The site on this bacterial dinitrogenase iron-molybdenum cofactor biosynthesis domain-containing protein poses a problem of mixed chemistry. It is built mostly from loops, with hydrophobic side chains lying beside threonines, histidines and charged groups. A binder has to cover the nonpolar surface while leaving the polar groups either a partner or access to water. Here the binder is a nanobody of 115 residues.

Target sequence: MPMRVAIPDWDGHVSPVLDNANRCLLIEIEDGSVIGRETVVLAEGSPSSRALQLVKLRVDVLICCTITHALEAAIASHGVRVIRHICGSVKEVIDAFTVGGMIPQGFIMPGCLRRHREWEPPPE

Starting nanobody: QVQLQESGGGLVQPGGSLRLSCAASGSDFSELILGWYRQPPGKQREWVATIDEDGETFYADSVKGRFAISRDNAKNTVYLQMNDLKPEDTAVYYCNAIEGGKESWGQGTQVTVSS

Co-folded model of the target and the binder:
């Protein structure tokens, strides 16, 4: 029921490259509200090993800045939705997604999210 | 193993410009995500800019609009053009490369912005 969103976190900012991130913020979202959050350690490893770590954490959506093609493919192959090119303050990213990014629309209003990013809630 | 060598640092007045270069060897440059980080005096290393495998660029808010990262895959080199420099930009600047799960760092080049 709650959606689990992972955001690699480096001192309050989305980690610039997921491949070397050692921490990730997990947030649970239900009915447009954050109902839980925790910080987890991401162990060093190959793209496949890192992807499995996210799967074991039951992540539905990964939000990241940059990610190598190899790691992105590994994560997506397990059914985790990857939203990339989201950089900057973790707090601002969470605020934008809880206010504007959780609505499945064809457009994103100025100042929220990029127009061409797609977001849909998972099937019930 | 990727080896990185920075150059182009120096002393510059506020409002001035510098271009940093970072030459890479030992790997397929086109498969690297490249970045610049900096460590101001007495502070922790902070992210400055990243350019991914496809050439998309990303910047920290403090440098957006003033700094430009670029890559030349033919020369195995990543650049940081720094314009409108401010005293708070004073730091050791480090080049960074990511290949899959492997991370490599240069030795750093000093940039000093002093009035």
């Amino acid at each position: 029921m709650p959606m689990r969103v992972a955001i690699p976190d480096w001192d309050g900012h989305v980690s610039p490259v997921l491949d070397n991130a050692n921490r990730c913020l997990l947030i649970e979202i239900e009915d447009g509200s954050v109902i839980g959050r925790e910080t987890v350690v991401l162990a060093e490893g190959s793209p496949s090993s890192r992807a499995l770590q996210l799967v074991k954490l039951r992540v539905d959506v990964l939000i990241c800045c940059t990610i190598t093609h190899a790691l992105e493919a590994a994560i997506a192959s397990h059914g985790v939705r990857v939203i990339r090119h989201i950089c900057g303050s973790v707090k601002e990213v969470i605020d934008a997604f809880t206010v504007g990014g959780m609505i499945p629309q064809g457009f994103i209003m100025p100042g929220c999210l990029r127009r061409h990013r797609e977001w849909e809630p998972p099937p019930e | 193993q990727v080896q990185l060598q920075e150059s182009g640092g120096g002393l510059v007045q506020p409002g001035g410009s510098l271009r940093l270069s970072c030459a890479a060897s030992g790997s397929d440059f086109s498969e690297l995500i490249l970045g610049w980080y900096r460590q101001p005096p007495g502070k922790q290393r902070e992210w400055v800019a990243t350019i991914d495998e496809d050439g998309e660029t990303f910047y920290a808010d403090s440098v957006k609009g003033r700094f430009a990262i670029s890559r030349d895959n033919a020369k195995n080199t990543v650049y940081l053009q720094m314009n409108d420099l401010k005293p708070e930009d004073t730091a050791v600047y480090y080049c960074n490369a990511i290949e899959g799960g492997k991370e490599s760092w240069g030795q750093g080049t000093q940039v000093t912005v002093s009035s």

The structures are computed, so every effect on binding described here is a prediction rather than a measurement. Residues are numbered sequentially along each chain, not by an antibody scheme.

In the starting model, the nanobody's CDR2 lies along target C65, T66, T68, H69, H85 and C87. I33 of CDR1 rests on target V17, I67 and T68, framework W47 meets target W10 and P16, and CDR3 reaches target V17, D19 and N20. Each step is made on the baseline, the best design so far, and is compared with it.

## Step 1: I98V

I98V, in CDR3, comes out ahead in the prediction. The isoleucine lies against target V17, D19 and N20, while valine keeps V17 and D19 and no longer reaches N20. Both side chains are β-branched and hydrophobic, so the shorter one may simply fit more comfortably beside the polar end of this loop. V98 joins the baseline.

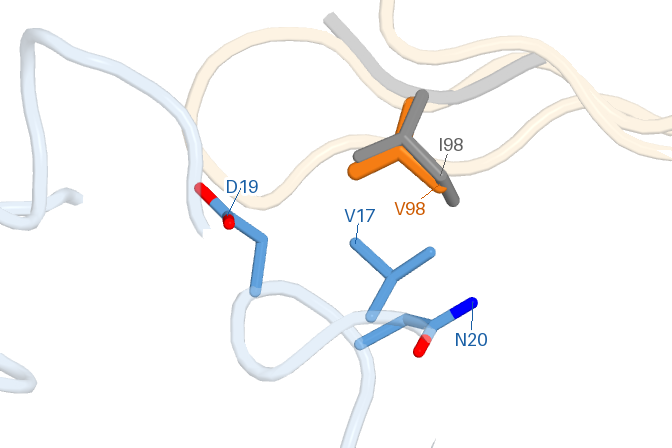
I98V beside target V17, D19 and N20, with the old side chain in gray, the new one in orange and target residues in blue. Only one of the repeated predictions is pictured each time, with dashes for its possible hydrogen bonds; the text follows the consensus of the predictions, so the two can differ.

## Step 2: I33R

With I33R in CDR1, the nanobody is a far poorer predicted binder. In the baseline, I33 sits against target V17, T66, I67 and T68; with arginine, the model finds no reliable placement for the nanobody. This patch of aliphatic groups and hydroxyls probably has neither the room nor the solvation for a long, charged side chain. I33 stays.

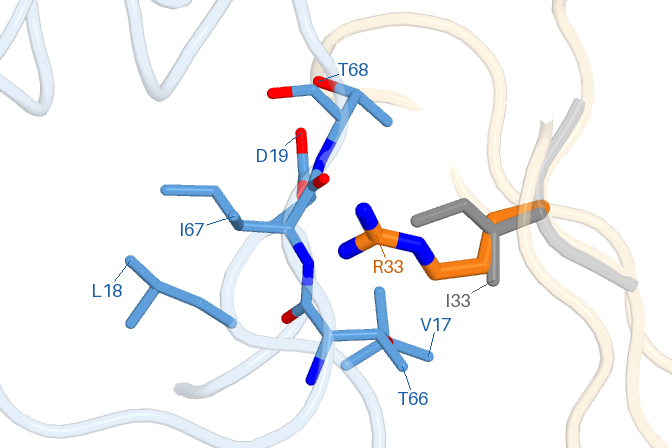
I33R laid onto the earlier design's pose, with target V17 to D19 and T66 to T68.

## Step 3: D54S

The CDR2 substitution D54S leaves the prediction about level. Aspartate hydrogen-bonds to target H69, whereas serine has no consistent partner and the nanobody docks differently. Because the pose changes, the tie says little about whether the original arrangement can spare the aspartate. The baseline keeps D54.

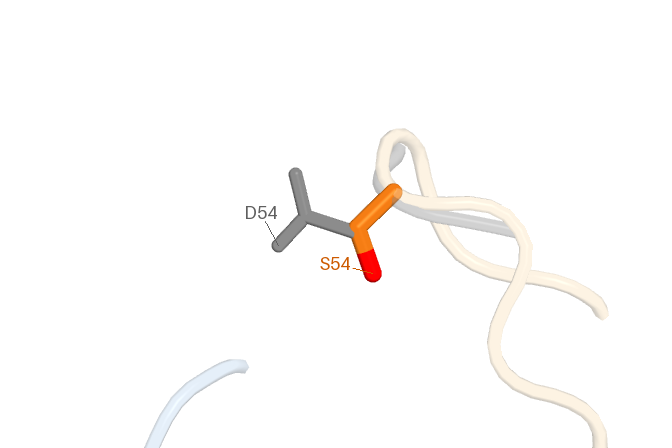
D54S with the old binder laid onto the new pose, where no target residue is close enough to be drawn.

## Step 4: I33Y

I33Y is predicted to destabilize the complex. The nanobody adopts another pose, in which this CDR1 position leaves target V17 and T66 to T68 and meets target A43 and Q53. Tyrosine is uncharged, so taken with the arginine result, this suggests that size and shape matter in the original patch. The substitution is dropped.

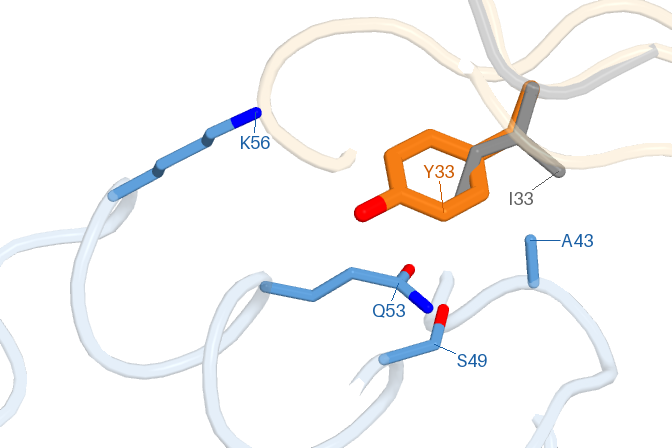
I33Y with the old binder laid onto the new pose, near target A43, S49, Q53 and K56.

## Step 5: G101K

G101K, in CDR3, is expected to give a stronger binder. Glycine only grazes target D19 and G45, while lysine lies against target G45 and S46. No salt bridge appears, so the likelier benefit is that the long side chain covers surface that glycine cannot. K101 is carried forward.

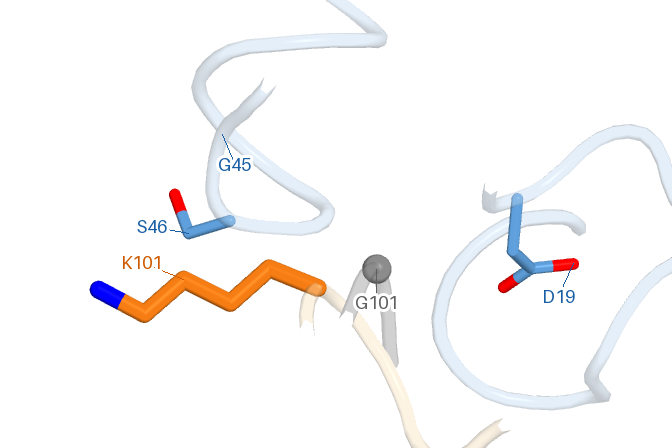
G101K with target D19, G45 and S46.

## Step 6: E56D

By the score, E56D in CDR2 is about equal to the baseline. Glutamate brushes target H85, and the shorter aspartate hydrogen-bonds to it; elsewhere, binder K64 comes against target G111. These additions bring no net gain, perhaps because a peripheral hydrogen bond largely replaces one to water. E56 remains.

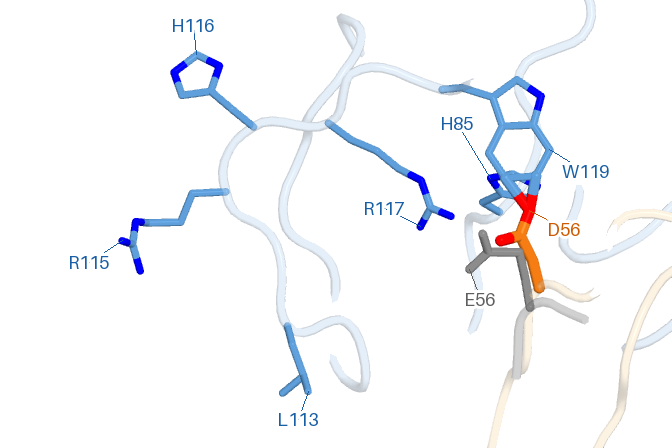
E56D with target H85, L113, R115, H116, R117 and W119.

## Step 7: D54N

D54N comes out far behind in the prediction. In the current baseline, this CDR2 aspartate hydrogen-bonds to target H69 and forms a salt bridge with target R84. Asparagine retains only a glancing contact with H69. Binder D52 also loses its hold on target T66, although binder E56 gains a hydrogen bond to target H85.

Since the amide is nearly the same size as the carboxylate, the charge seems important in this pose. Serine also removes the charge and is tolerated, but it comes with a different pose. D54 is kept.

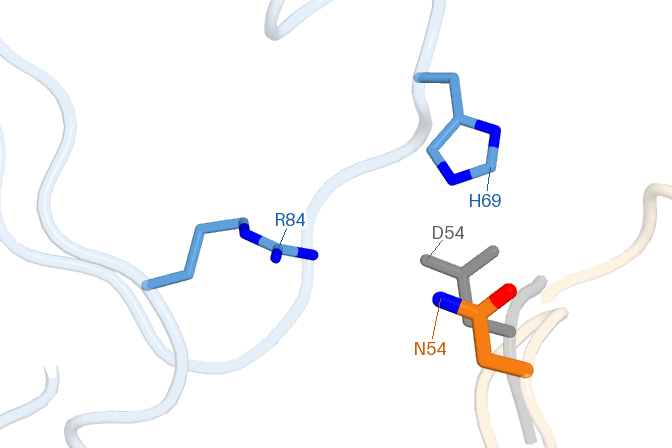
D54N with target H69 and R84.

## Step 8: D52H

Nearby in CDR2, D52H is far inferior by the score. The aspartate fits against target T66, and the histidine variant cannot be docked with confidence. An imidazole may be too bulky here, and it also removes a negative charge near target R84 and H85. Without a dependable structure these explanations cannot be separated. The baseline is unchanged.

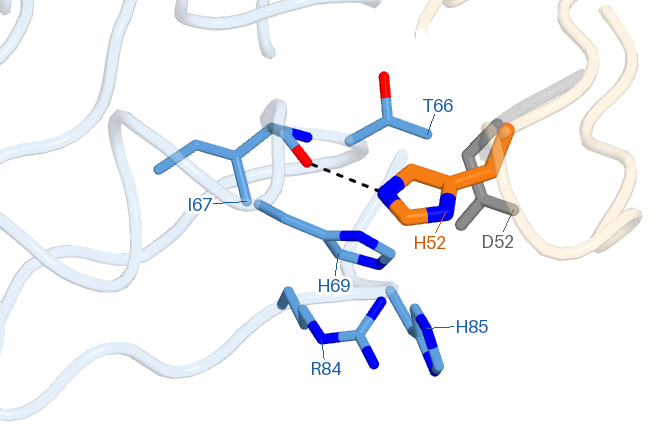
D52H with target T66, I67, H69, R84 and H85.

## Step 9: G100A

G100A, in CDR3, is predicted to stabilize the complex. Glycine makes only faint contact with target D19 and T68, whereas the alanine methyl rests on target P47. Over in CDR2, binder D52 gains a hydrogen bond to target H85. A methyl against a proline ring is a natural nonpolar pairing, and alanine may also make the loop less flexible. A100 enters the baseline.

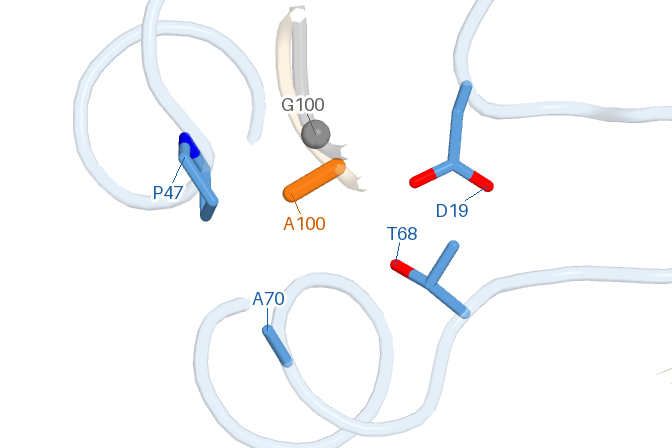
G100A with target D19, P47, T68 and A70.

## Step 10: I33Q+E53F+F58V

The combination I33Q+E53F+F58V is expected to be a much weaker binder. In the baseline, I33 of CDR1 covers target V17 and T66 to T68. In CDR2, E53 lies against target H69 and hydrogen-bonds to its backbone, and F58 spans target C65, T66, H85 and C87. The variant has no trustworthy pose.

Making position 33 polar, making 53 aromatic and shrinking 58 could each cost something, but this step cannot apportion the loss. None of them is retained.

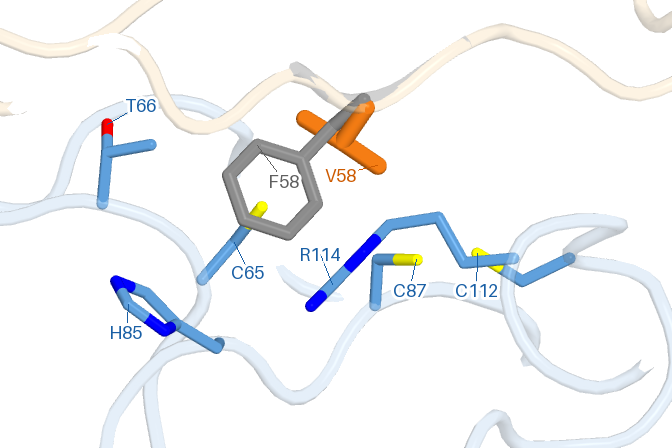
F58V, with the variant laid onto the earlier design's pose, near target C65, T66, H85 and C87.

## Step 11: D52L

D52L is predicted to destabilize the complex severely. The CDR2 aspartate now both touches target T66 and hydrogen-bonds to target H85, and with leucine no convincing arrangement emerges. Leucine has a similar branched outline but can make no side-chain hydrogen bond. Together with the histidine result, this points to a preference for a small polar group, possibly an acidic one. D52 stays.

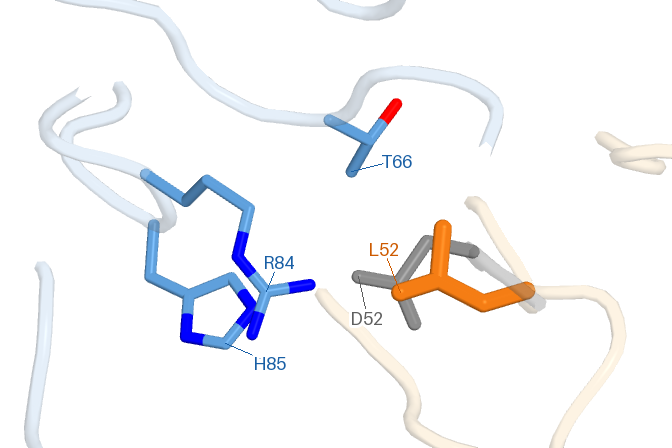
D52L with target T66, R84 and H85.

## Step 12: E53Y

E53Y, in CDR2, comes out neither ahead nor behind in the prediction. Tyrosine keeps the contact with target H69, extends it to T68, and hydrogen-bonds to the backbone of target I67 instead of that of H69. Binder D52 gains a salt bridge to target R84, but binder T50 loses target T66 and binder D54 loses its hydrogen bond to H69. The gains and losses appear to cancel, and E53 is retained.

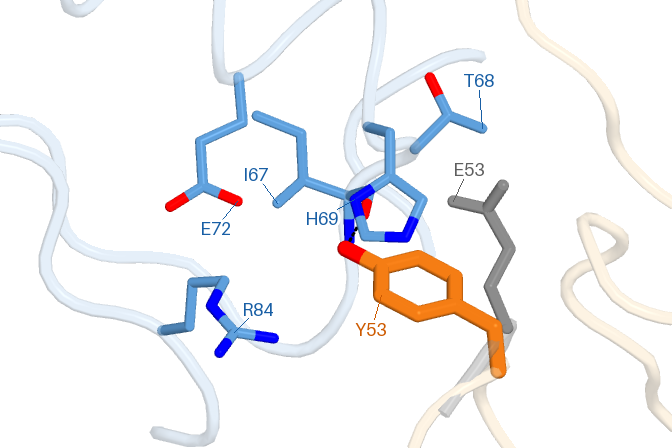
E53Y with target I67, T68, H69, E72 and R84.

## Step 13: E56D

Made on the present baseline, E56D again gives an about equally good predicted binder. This time glutamate rests against target H85 and aspartate scarcely reaches it, while binder D52 loses its hydrogen bond to that histidine. The contacts differ from those in step 6 but the outcome is the same, which suggests that either acid will serve. The baseline keeps E56.

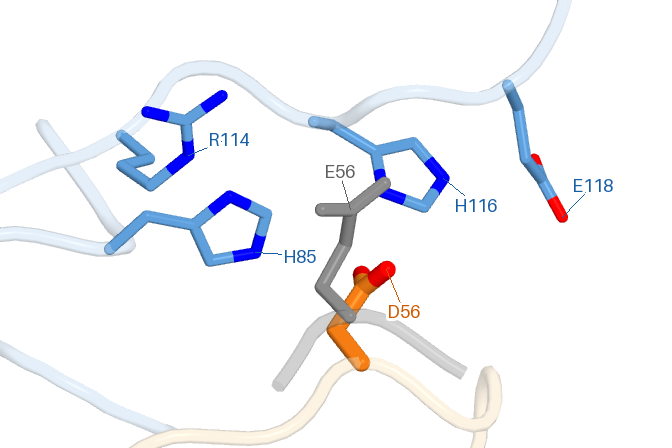
E56D with target H85, R114, H116 and E118.

## Step 14: T57A+K101G+E103D

T57A+K101G+E103D is superior by the score. Position 57 in CDR2 has no persistent contact with the target as either residue. In CDR3, the return to glycine at 101 reduces the contact with target G45 to a light touch, and D103 hydrogen-bonds to and lies against target N20 just as E103 does.

The contacts do not explain the gain, and no single substitution can be credited. In particular, it does not follow that glycine beats lysine at 101, since the isolated comparison in step 5 goes the other way. All three are carried forward.

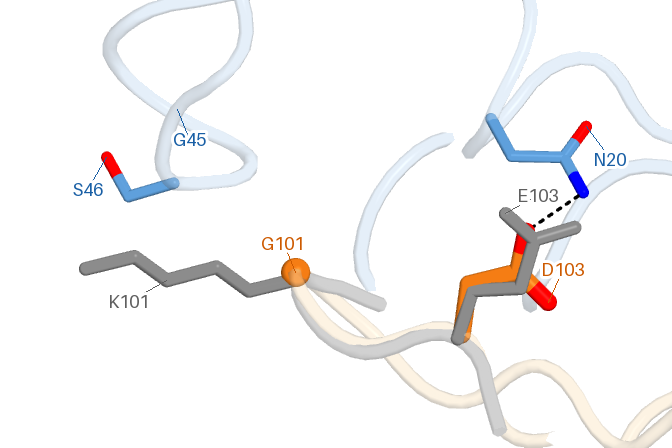
E103D and K101G with target N20, G45 and S46.

## Step 15: A100P

A100P, in CDR3, makes little difference to predicted binding. Proline preserves alanine's contact with target P47 and also reaches target T68 and A70. The ring evidently fits in the model, though its constraint on the backbone may offset the extra surface covered. A100 remains.

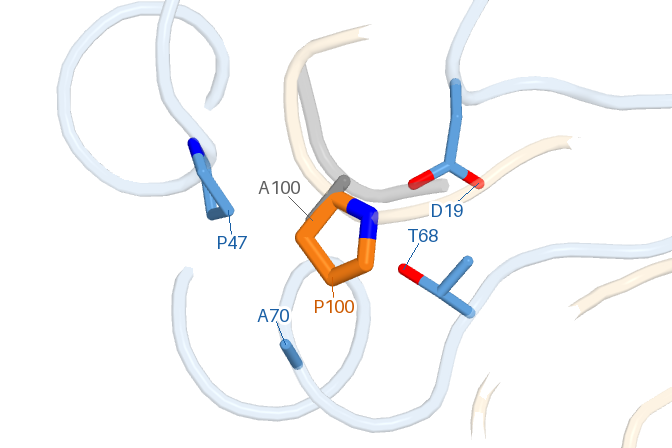
A100P with target D19, P47, T68 and A70.

## Step 16: T50K

T50K, in CDR2, yields a far poorer predicted binder. Threonine sits against target T66, and the lysine variant has no well-defined binding mode. Binder I33, D52 and F58 also gather around T66, so a long cationic side chain probably finds little space or water there. T50 is kept.

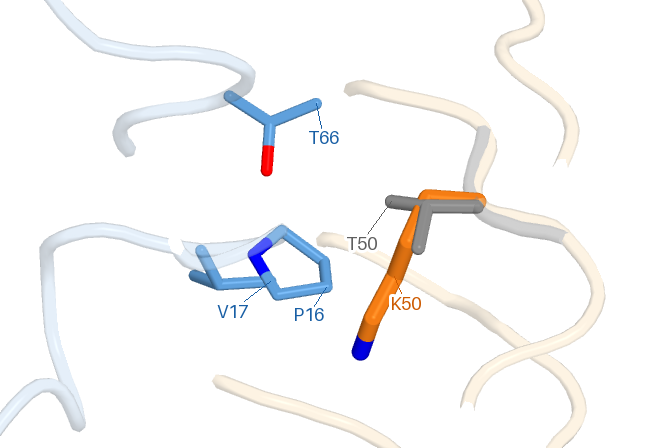
T50K with target P16, V17 and T66.

## The resulting design

The best design is the one from step 14, which differs from the start by T57A+I98V+G100A+E103D, with position 101 back at glycine. It comes out far ahead of the starting nanobody in the prediction, and its interface is modeled with confidence.

Final sequence: QVQLQESGGGLVQPGGSLRLSCAASGSDFSELILGWYRQPPGKQREWVATIDEDGEAFYADSVKGRFAISRDNAKNTVYLQMNDLKPEDTAVYYCNAVEAGKDSWGQGTQVTVSS

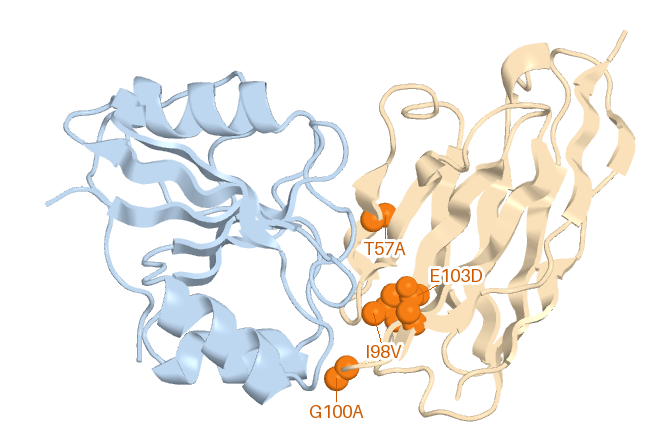
The whole final complex, with the target in pale blue, the binder in pale orange and the side chains that differ from the start as orange spheres.

## What this target wants from a binder

The predictions favor a close fit around target T66, made by a compact hydrophobe at binder position 33, threonine at 50 and aspartate at 52. Binder F58 covers the adjoining surface out to target H85 and C87, and framework W47 meets target P16, although neither is tested alone. Beside this core, the favored pose pairs binder D52 with target H85, and binder D54 with target H69 and R84. Binder positions 53 and 56 are more forgiving, accepting tyrosine and aspartate respectively without gain.

In CDR3, the predictions favor modest nonpolar side chains: valine at 98 against target V17 and D19, and alanine or proline at 100 against target P47. An acid at binder position 103 maintains the hydrogen bond to target N20, with aspartate favored only as part of a combination.

They argue against long cationic residues at binder positions 33 and 50, tyrosine at 33, histidine or leucine at 52, and the neutral amide at 54. Nor do they reward extra contacts as such, since a shorter side chain can come out ahead while one that touches more of the target only draws level.